K91 is the residue to notice first on this target. It is a lysine on a helix whose neighbors are largely greasy, so a binder here has to satisfy a positive charge and cover oily surface at once. The target is a polyhydroxyalkanoic acid system protein from Hyphomicrobiales, and the sequence shown may be only one domain of it. The binder is a 64-residue minibinder built from three helices. Every structure and every outcome below is computed, not measured, so whether any of these designs really binds is unknown.

The target sequence: MAETVTVNVPNKHTKLEARRRIEDGFGTVQEQIAGKGVQVDQMWSGDRLDFKAGAMGQNITGHLIVRDDDIHIEVDLPWILAKLSGGIKEKLTKGTQLLLDKK

The starting binder: SESEERTDYFIAVLLFLAYLAQYEESGNPQEVYDELKEKGKDNELLLKFADEFYEELKEILKEQ

Predicted structure:
């Protein structure tokens, strides 16, 4: 059984610039984790990024949508982890702000 | 650099959740915590998240 955690993070950039910042952040991490038994996958379709992060055997999936005024983010959680959703939402919000604030 | 560390925060959250999902049905918060500390020993963010969530994870698993 799974639940979706949803956050919306204000975006002060153009959609193109916000997408560039998010794509660069995911690319940088993929280079850092190569060969360490973990993976991060990303797939863009227009303004939507579908992502998957995991170690062998278990994955967390979700997507985000880049919009003019915000970034809409959904992460699929196993039901027991959904009980941590308040703390998870705060960290997803901070992580997105950090991606957008990088110059 | 500092920029790369900040940039990888979002991904570190996702990886942390993936590690937690690996152990969600264990019923043993110490085992989950120990594994996260081992897997994240070279990643300050994973270690930080493990410490921040350990007490909350204990409470949730106690309620099982």
């Amino acid at each position: 059984m799974a639940e979706t955690v949803t956050v919306n993070v204000p975006n002060k950039h153009t959609k193109l610039e916000a997408r560039r910042r998010i794509e660069d952040g995911f690319g940088t991490v993929q280079e850092q984790i190569a060969g360490k038994g973990v993976q991060v996958d990303q797939m863009w379709s227009g303004d939507r990024l579908d992502f998957k992060a995991g170690a062998m055997g278990q994955n967390i999936t979700g997507h985000l949508i880049v919009r003019d005024d915000d970034i809409h983010i959904e992460v699929d959680l196993p039901w027991i982890l959904a009980k941590l959703s308040g703390g998870i939402k705060e960290k997803l919000t901070k992580g997105t702000q950090l991606l957008l604030d990088k110059k | 650099s500092e920029s790369e560390e900040r940039t990888d925060y979002f991904i570190a959250v996702l990886l942390f959740l993936a590690y937690l999902a690996q152990y969600e049905e264990s019923g043993n918060p110490q085992e989950v915590y120990d594994e996260l500390k081992e897997k994240g020993k070279d990643n300050e963010l994973l270690l930080k998240f493990a410490d921040e969530f350990y007490e909350e994870l204990k409470e949730i698993l106690k309620e099982q």

In the starting model, the binder's helix 1 does most of the touching. Y9 and F10 lie against the target's K91, L92, K94, G95 and L98, while I11, L14 and L15 face its strands. On helix 3, F49 and F53 rest on K91, and E52 forms a salt bridge with it.

The first mutant changes Y to S at position 9, F to I at position 10 and E to V at position 24, all on helix 1. Relative to the starting design, it is predicted to bind worse. Y9 touches the target's K91, K94, G95 and L98, but S9 keeps only a marginal contact with G95. F10 reaches six residues, and I10 keeps just I73 and L92. V24 still touches I80. Losing two aromatic rings likely costs contact area, though the three changes can't be separated.

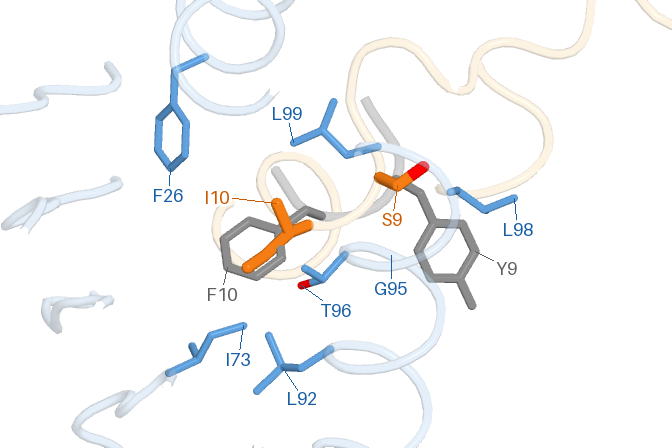
Close-up of Y9S and F10I, with the old side chains in gray, the new ones in orange and target residues including L92, G95 and L98 in blue. These views use one predicted model apiece and draw its polar contacts as dashes; the text counts only contacts that most of the models share.

The next mutant changes R to Y at position 6 and L to K at position 20, both on helix 1. The model expects a large loss in affinity relative to the running best, still the starting design. R6 sits on the target's L98 and L20 on its L81. The mutant's predicted pose is too uncertain to read, so its contacts can't say which change does the harm.

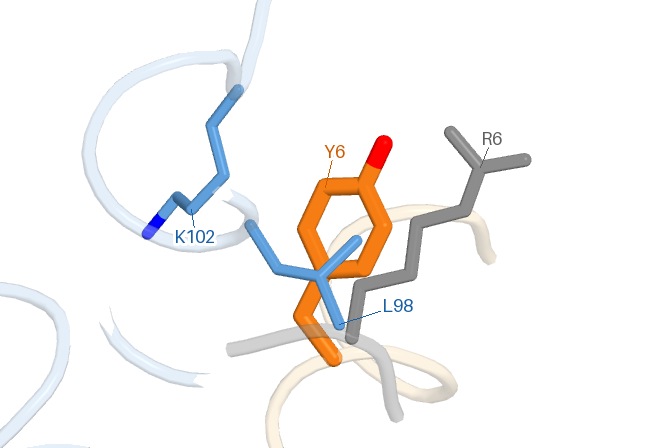
Close-up of R6Y, with the target's L98 and K102.

Now L goes to M at position 20 and E to D at position 52, on helix 3. The predicted verdict is roughly neutral for binding, and the starting design stays the running best. M20 still touches the target's L81, and D52 keeps the salt bridge with K91. That fits, since each change preserves the character of the side chain: greasy for greasy, acid for acid.

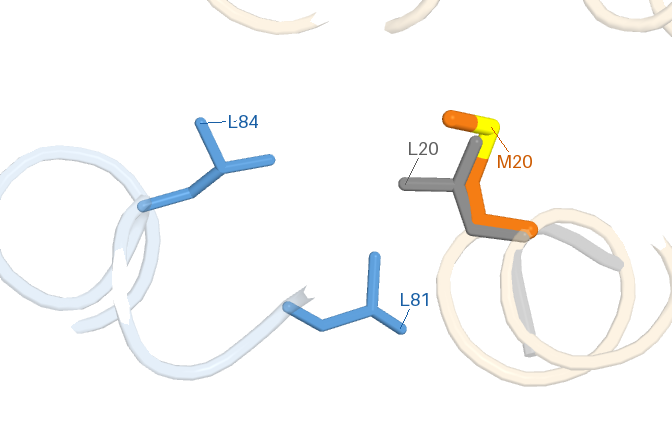
Close-up of L20M, with the target's L81 and L84.

Three helix 1 changes come next: S to D at position 3, R to K at position 6 and E to A at position 25. Binding to the target is predicted to improve, and this mutant becomes the running best. S3 has only a marginal contact with K102, whereas D3 touches it firmly and its side chain hydrogen-bonds to the backbone of K103. K6 keeps L98 and adds a side-chain hydrogen bond to the backbone of D101. A25 now touches Q58. An acid plausibly suits this lysine-rich end of the target, but the whole pose shifts too, so no single change earns the credit.

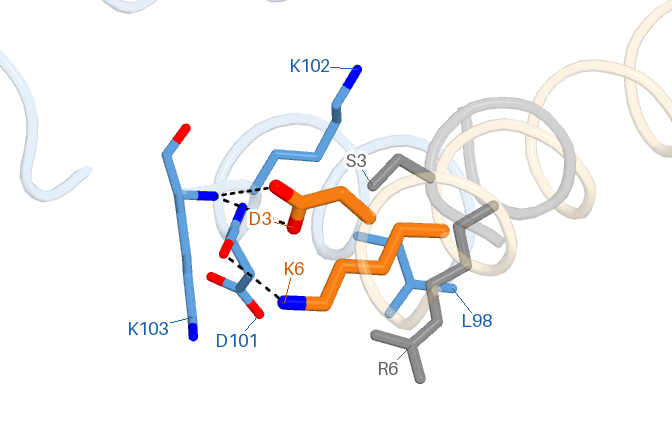
Close-up of S3D and R6K, with the target's L98, D101, K102 and K103.

On that background, I goes to R at position 11 and E to A at position 24, both on helix 1, and L to M at position 57 on helix 3. The prediction places this mutant above the running best, and it is carried forward. I11 touches the target's V29 and Q32. R11 keeps V29, and its side chain hydrogen-bonds to the backbone of D24 and G25, something isoleucine's side chain can't do. A24 keeps P78 and adds L81, while M57 loses a marginal contact. The new hydrogen bonds are a likely contributor, not a proven one.

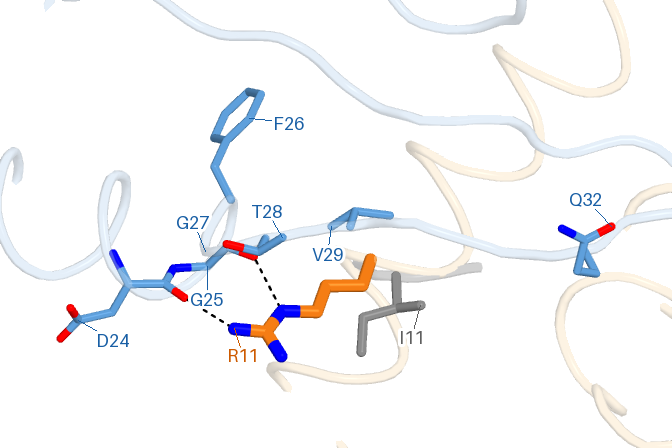
Close-up of I11R, with target residues including D24, G25, V29 and Q32.

The next mutant changes D to E at position 42, on helix 2, and E to D at position 56, on helix 3. Relative to the running best, it is predicted to bind better, so both changes are kept. The contacts explain little. Position 42 doesn't touch the target before or after, and position 56 keeps its contact with L84. Elsewhere, L17 gains I88 and L20 gains L84, while I60 loses K83.

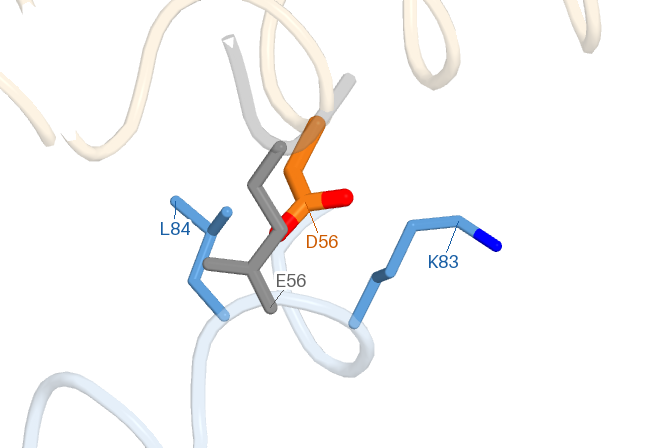
Close-up of E56D, with the target's K83 and L84.

Next, T becomes L at position 7 on helix 1, and K becomes A at position 39 on helix 2. After these changes, the model shows a large loss in affinity, and the running best stands. T7 hydrogen-bonds to the target's K102, while L7 merely touches K102 and D24. R11 also loses its hydrogen bonds to the backbone of D24 and G25, a plausible part of the cost. K39 sits near the target's K36, a like charge, yet removing it brings no visible rescue.

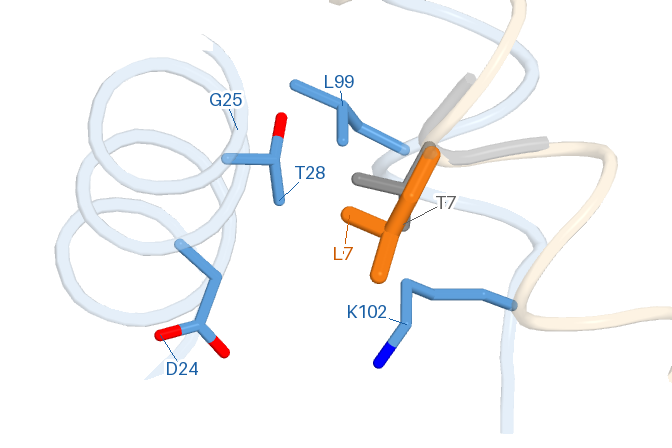
Close-up of T7L, with the target's D24, G25, T28, L99 and K102.

The same T to L at position 7 returns, now with Y to F at position 23, near the end of helix 1. This pair is predicted to be about neutral for binding, and it isn't carried forward. L7 loses the hydrogen bond to K102 but finds G25, T28 and V29, and F23 turns a marginal contact with L81 into a firm one. The added greasy contacts may offset the lost polar one.

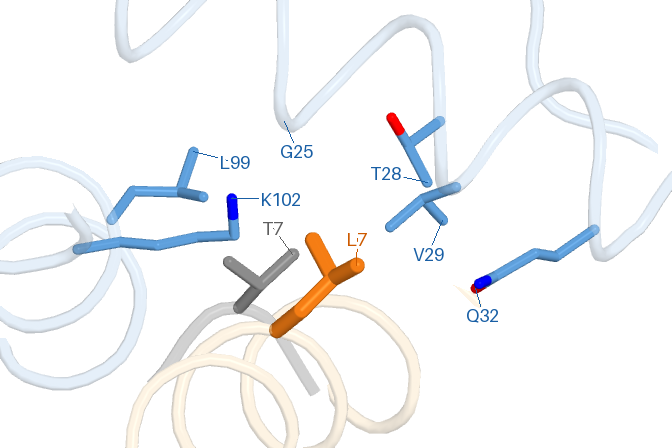
Close-up of T7L, with target residues including G25, T28, V29 and K102.

Another mutant changes D to W at position 3, E to Q at position 59 on helix 3, and Q to D at position 64 in the C-terminal tail. Binding is predicted to be much reduced, so the running best is unchanged. W3 leaves the target's K102 and K103 for R21, D24 and L99. Q59 loses K83, and D64 loses I80. K6 and T7 also lose their hydrogen bonds. Giving up an acid beside two lysines likely hurts, but three changes share the blame.

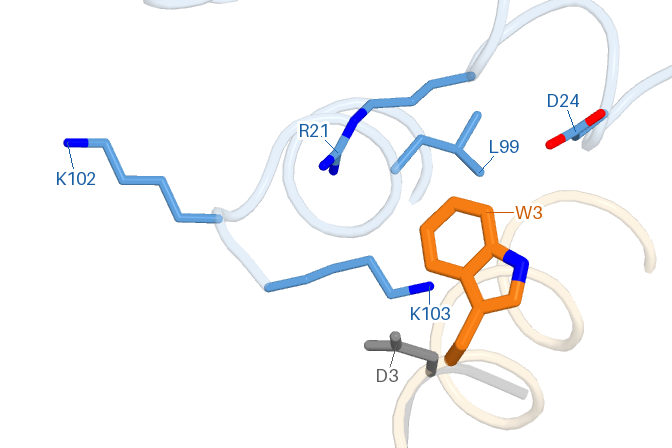
Close-up of D3W, with the target's R21, D24, L99, K102 and K103.

Here F goes to L at position 16 and Y to F at position 23, on helix 1, with L to E at position 61 on helix 3. The prediction places this mutant far below the running best, which stays. F23 again gains L81, position 16 has at most a marginal contact, and position 61 has none. The notable shift is at R11, which loses its hydrogen bonds to the backbone of D24 and G25. The contacts don't show which change causes that.

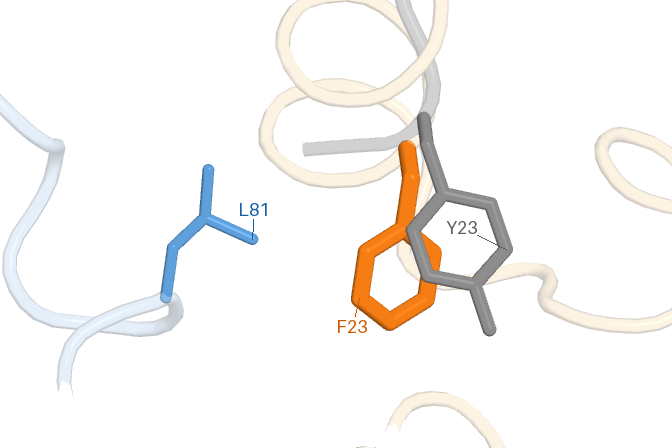
Close-up of Y23F, with the target's L81.

Y to F at position 23 comes again, joined by L to M at position 36 on helix 2 and K to A at position 62 on helix 3. Relative to the running best, the mutant is predicted to bind worse, and it is set aside. F23 touches both I80 and L81, while positions 36 and 62 make no steady contact before or after. R11 once more loses its hydrogen bonds to the target's backbone, and D3 loses K103, which may outweigh what F23 gains.

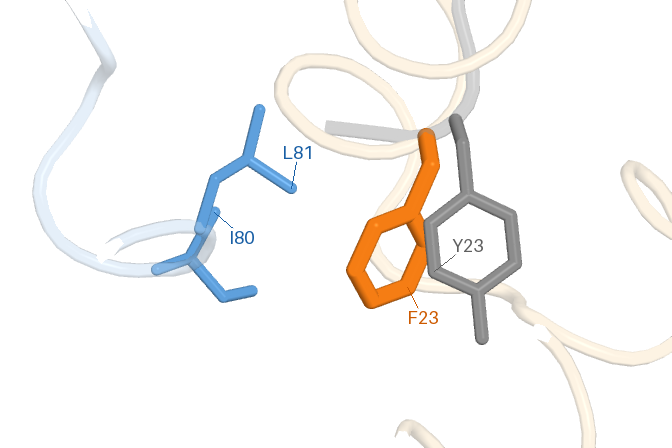
Close-up of Y23F, with the target's I80 and L81.

Now come Y to W at position 9 and A to H at position 25, on helix 1, and F to W at position 53 on helix 3. The model expects a large loss in affinity, and the running best holds. W9 keeps K94, G95 and L98 and even adds K91, and H25 keeps Q58. F53 touches L84, G87 and K91, but W53 keeps only L84. The bulkier ring may fit poorly there, though the test doesn't isolate it.

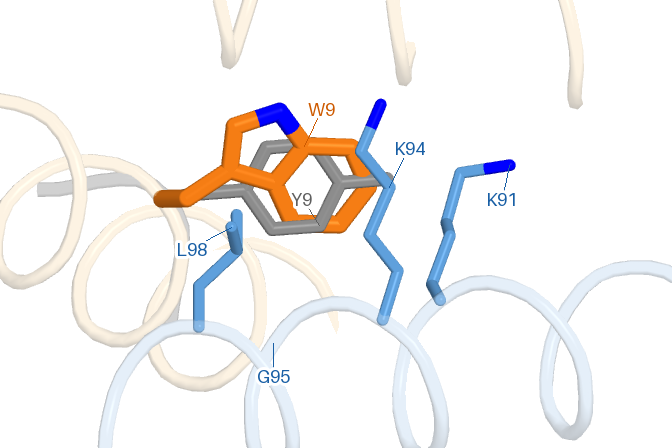
Close-up of Y9W, with the target's K91, K94, G95 and L98.

The next mutant carries A to K at position 25 on helix 1, with E to K at position 44 and F to M at position 49 on helix 3. The predicted verdict is destabilizing for binding, and nothing is carried forward. K25 still touches Q58 and M49 still touches K91, while position 44 touches nothing. Two extra positive charges facing a lysine-rich target may be unhelpful, but the contacts alone don't settle it.

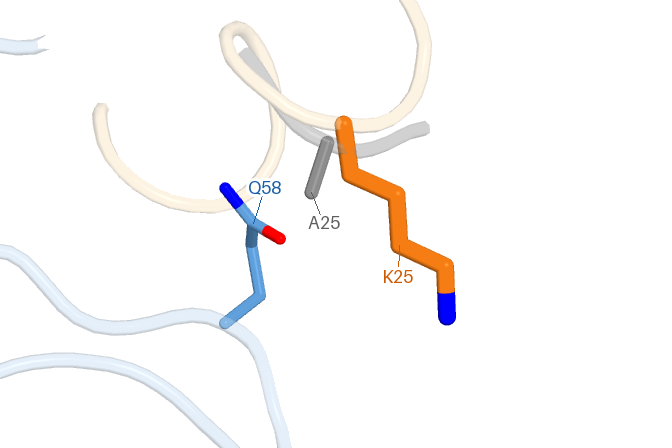
Close-up of A25K, with the target's Q58.

A to V at position 18 and Y to F at position 23, on helix 1, are paired with E to K at position 31 on helix 2. Binding is predicted to be about unchanged, so the running best remains. V18 keeps the target's V38 and A53 and adds G54, and F23 firms up L81. Position 31 makes no contact. Meanwhile V13 loses L92 and L17 loses I88, so small gains and losses may cancel.

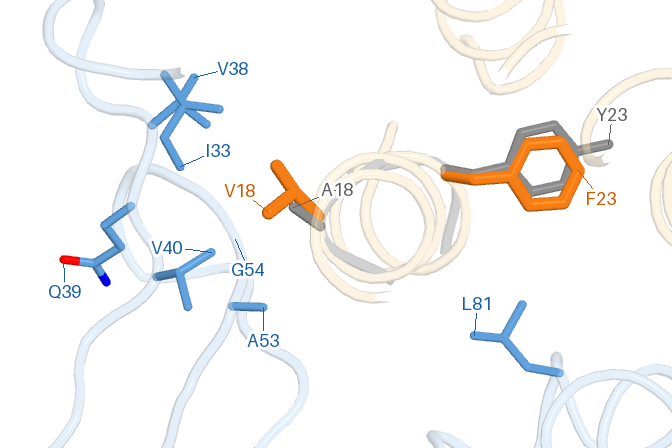
Close-up of A18V and Y23F, with target residues including V38, A53, G54 and L81.

Next are K to E at position 6 on helix 1, and F to L at position 53 and D to E at position 56 on helix 3. The prediction places the mutant far below the running best, which is kept. E6 still touches L98 and K102 but loses the hydrogen bond to the backbone of D101. L53 keeps only L84, and E56 adds K83. The lost hydrogen bond and the lost ring are both plausible costs.

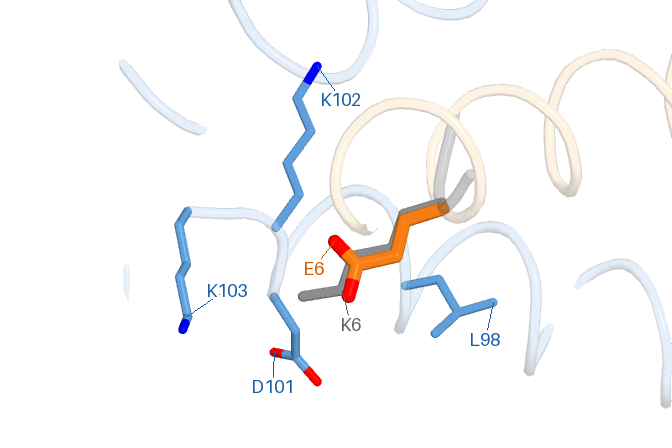
Close-up of K6E, with the target's L98, D101, K102 and K103.

Two prolines follow, F to P at position 10 and A to P at position 18, both inside helix 1, with I to M at position 60 on helix 3. Relative to the running best, this mutant is predicted to bind far worse, and it is dropped. P10 keeps F26, G95 and L99, but P18 trades V38 and A53 for V40, and D3 loses its contacts with K102 and K103. Proline disrupts helices, which is the likeliest reason.

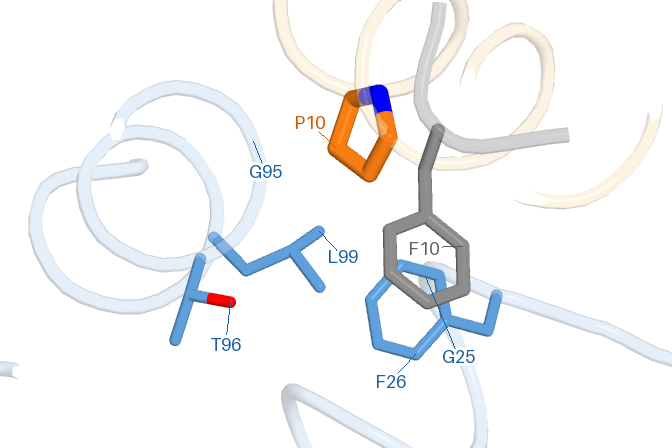
Close-up of F10P, with the target's G25, F26, G95, T96 and L99.

Y to F at position 23 now meets K to A at position 39, on helix 2. The model shows a large loss in affinity, leaving the running best in place. F23 gains I80 and L81, and A39 removes the like charge near K36. Yet I60 on helix 3 loses I80, L81 and L84, so F23 may gain its contacts at a neighbor's expense.

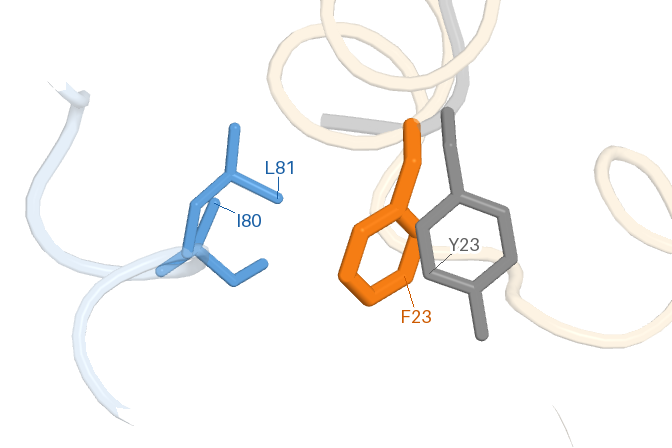
Close-up of Y23F, with the target's I80 and L81.

T to L at position 7 is tried once more, with L to M at position 36 on helix 2. The predicted verdict is destabilizing for binding, and the running best stays. L7 touches only K102 and has lost its hydrogen bond. R11 loses its hydrogen bond to the backbone of G25, and M36 touches nothing. Here leucine gains no greasy contacts to make up for the polar one.

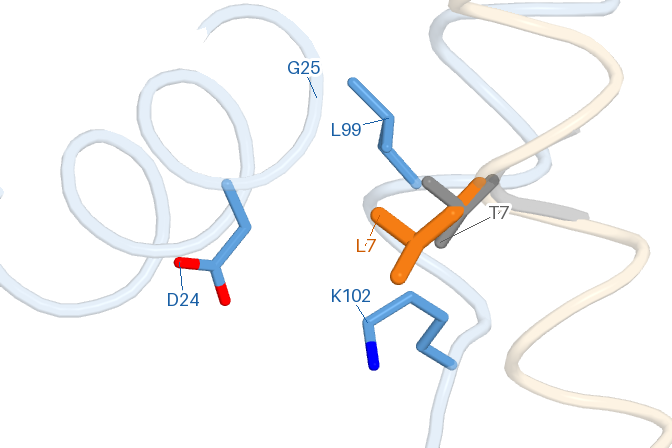
Close-up of T7L, with the target's D24, G25, L99 and K102.

Next, R goes to E at position 11, A to V at position 18 and A to K at position 25, all on helix 1. Binding is predicted to be much reduced, and the running best is unchanged. E11 gains a salt bridge with the target's K36 but loses the hydrogen bonds to D24, G25 and T28. V18 keeps its contacts, K25 loses Q58, and the pose shifts. One new salt bridge probably doesn't repay what arginine supplied.

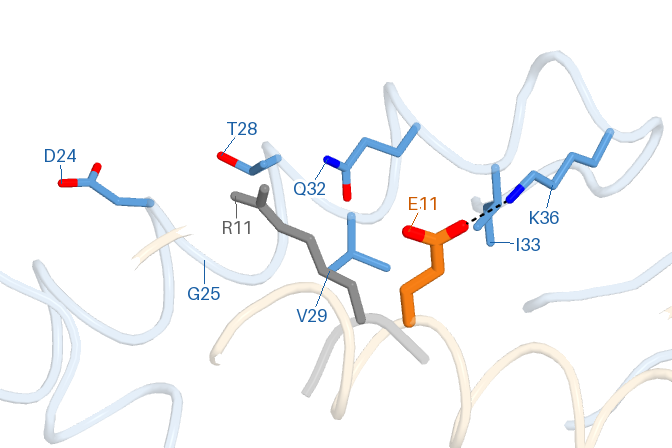
Close-up of R11E, with target residues including D24, G25, T28, V29 and K36.

The overall best is therefore the mutant that added D42E and E56D to S3D, R6K, E25A, I11R, E24A and L57M. It is predicted to bind far better than the starting design.

The final binder: SEDEEKTDYFRAVLLFLAYLAQYAASGNPQEVYDELKEKGKENELLLKFADEFYEDMKEILKEQ

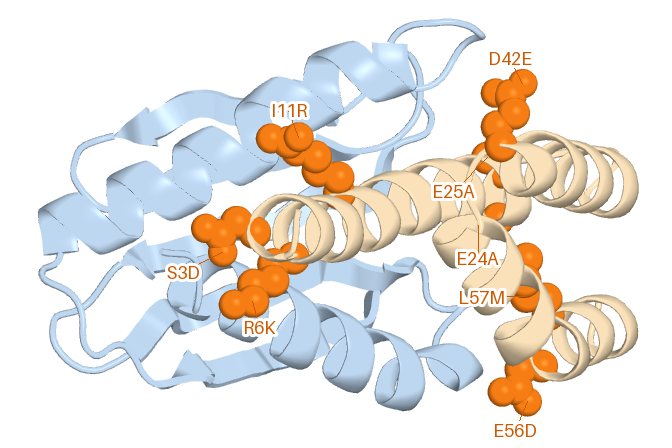
The whole final complex, with the target in pale blue, the binder in pale orange and the side chains that differ from the start as orange spheres.

What does this target want? The predictions favor a helix 1 that is polar at its start and greasy further along. Position 3 suits an acid beside K102 and K103, and position 6 a lysine that can reach the backbone of D101. Position 11 suits an arginine that hydrogen-bonds to the backbone of D24 and G25; several weaker mutants lose those bonds. Positions 9 and 10 seem to want their tyrosine and phenylalanine, and position 53 its phenylalanine, since every replacement tried came in a losing mutant, though always in company. Position 20 probably should stay greasy, and position 52 accepts either acid, each pairing with K91.

Some positions are more forgiving. Position 18 seems to accept alanine or valine, and position 7 tolerates leucine in one pairing but not in two others. Phenylalanine at position 23 reliably touches L81 yet never yields a predicted gain. What to avoid is clearer: proline inside helix 1, and, more tentatively, added lysines facing this lysine-rich surface. K39 is best left alone, since both mutants that remove it are predicted to fare far worse, for reasons the contacts don't show.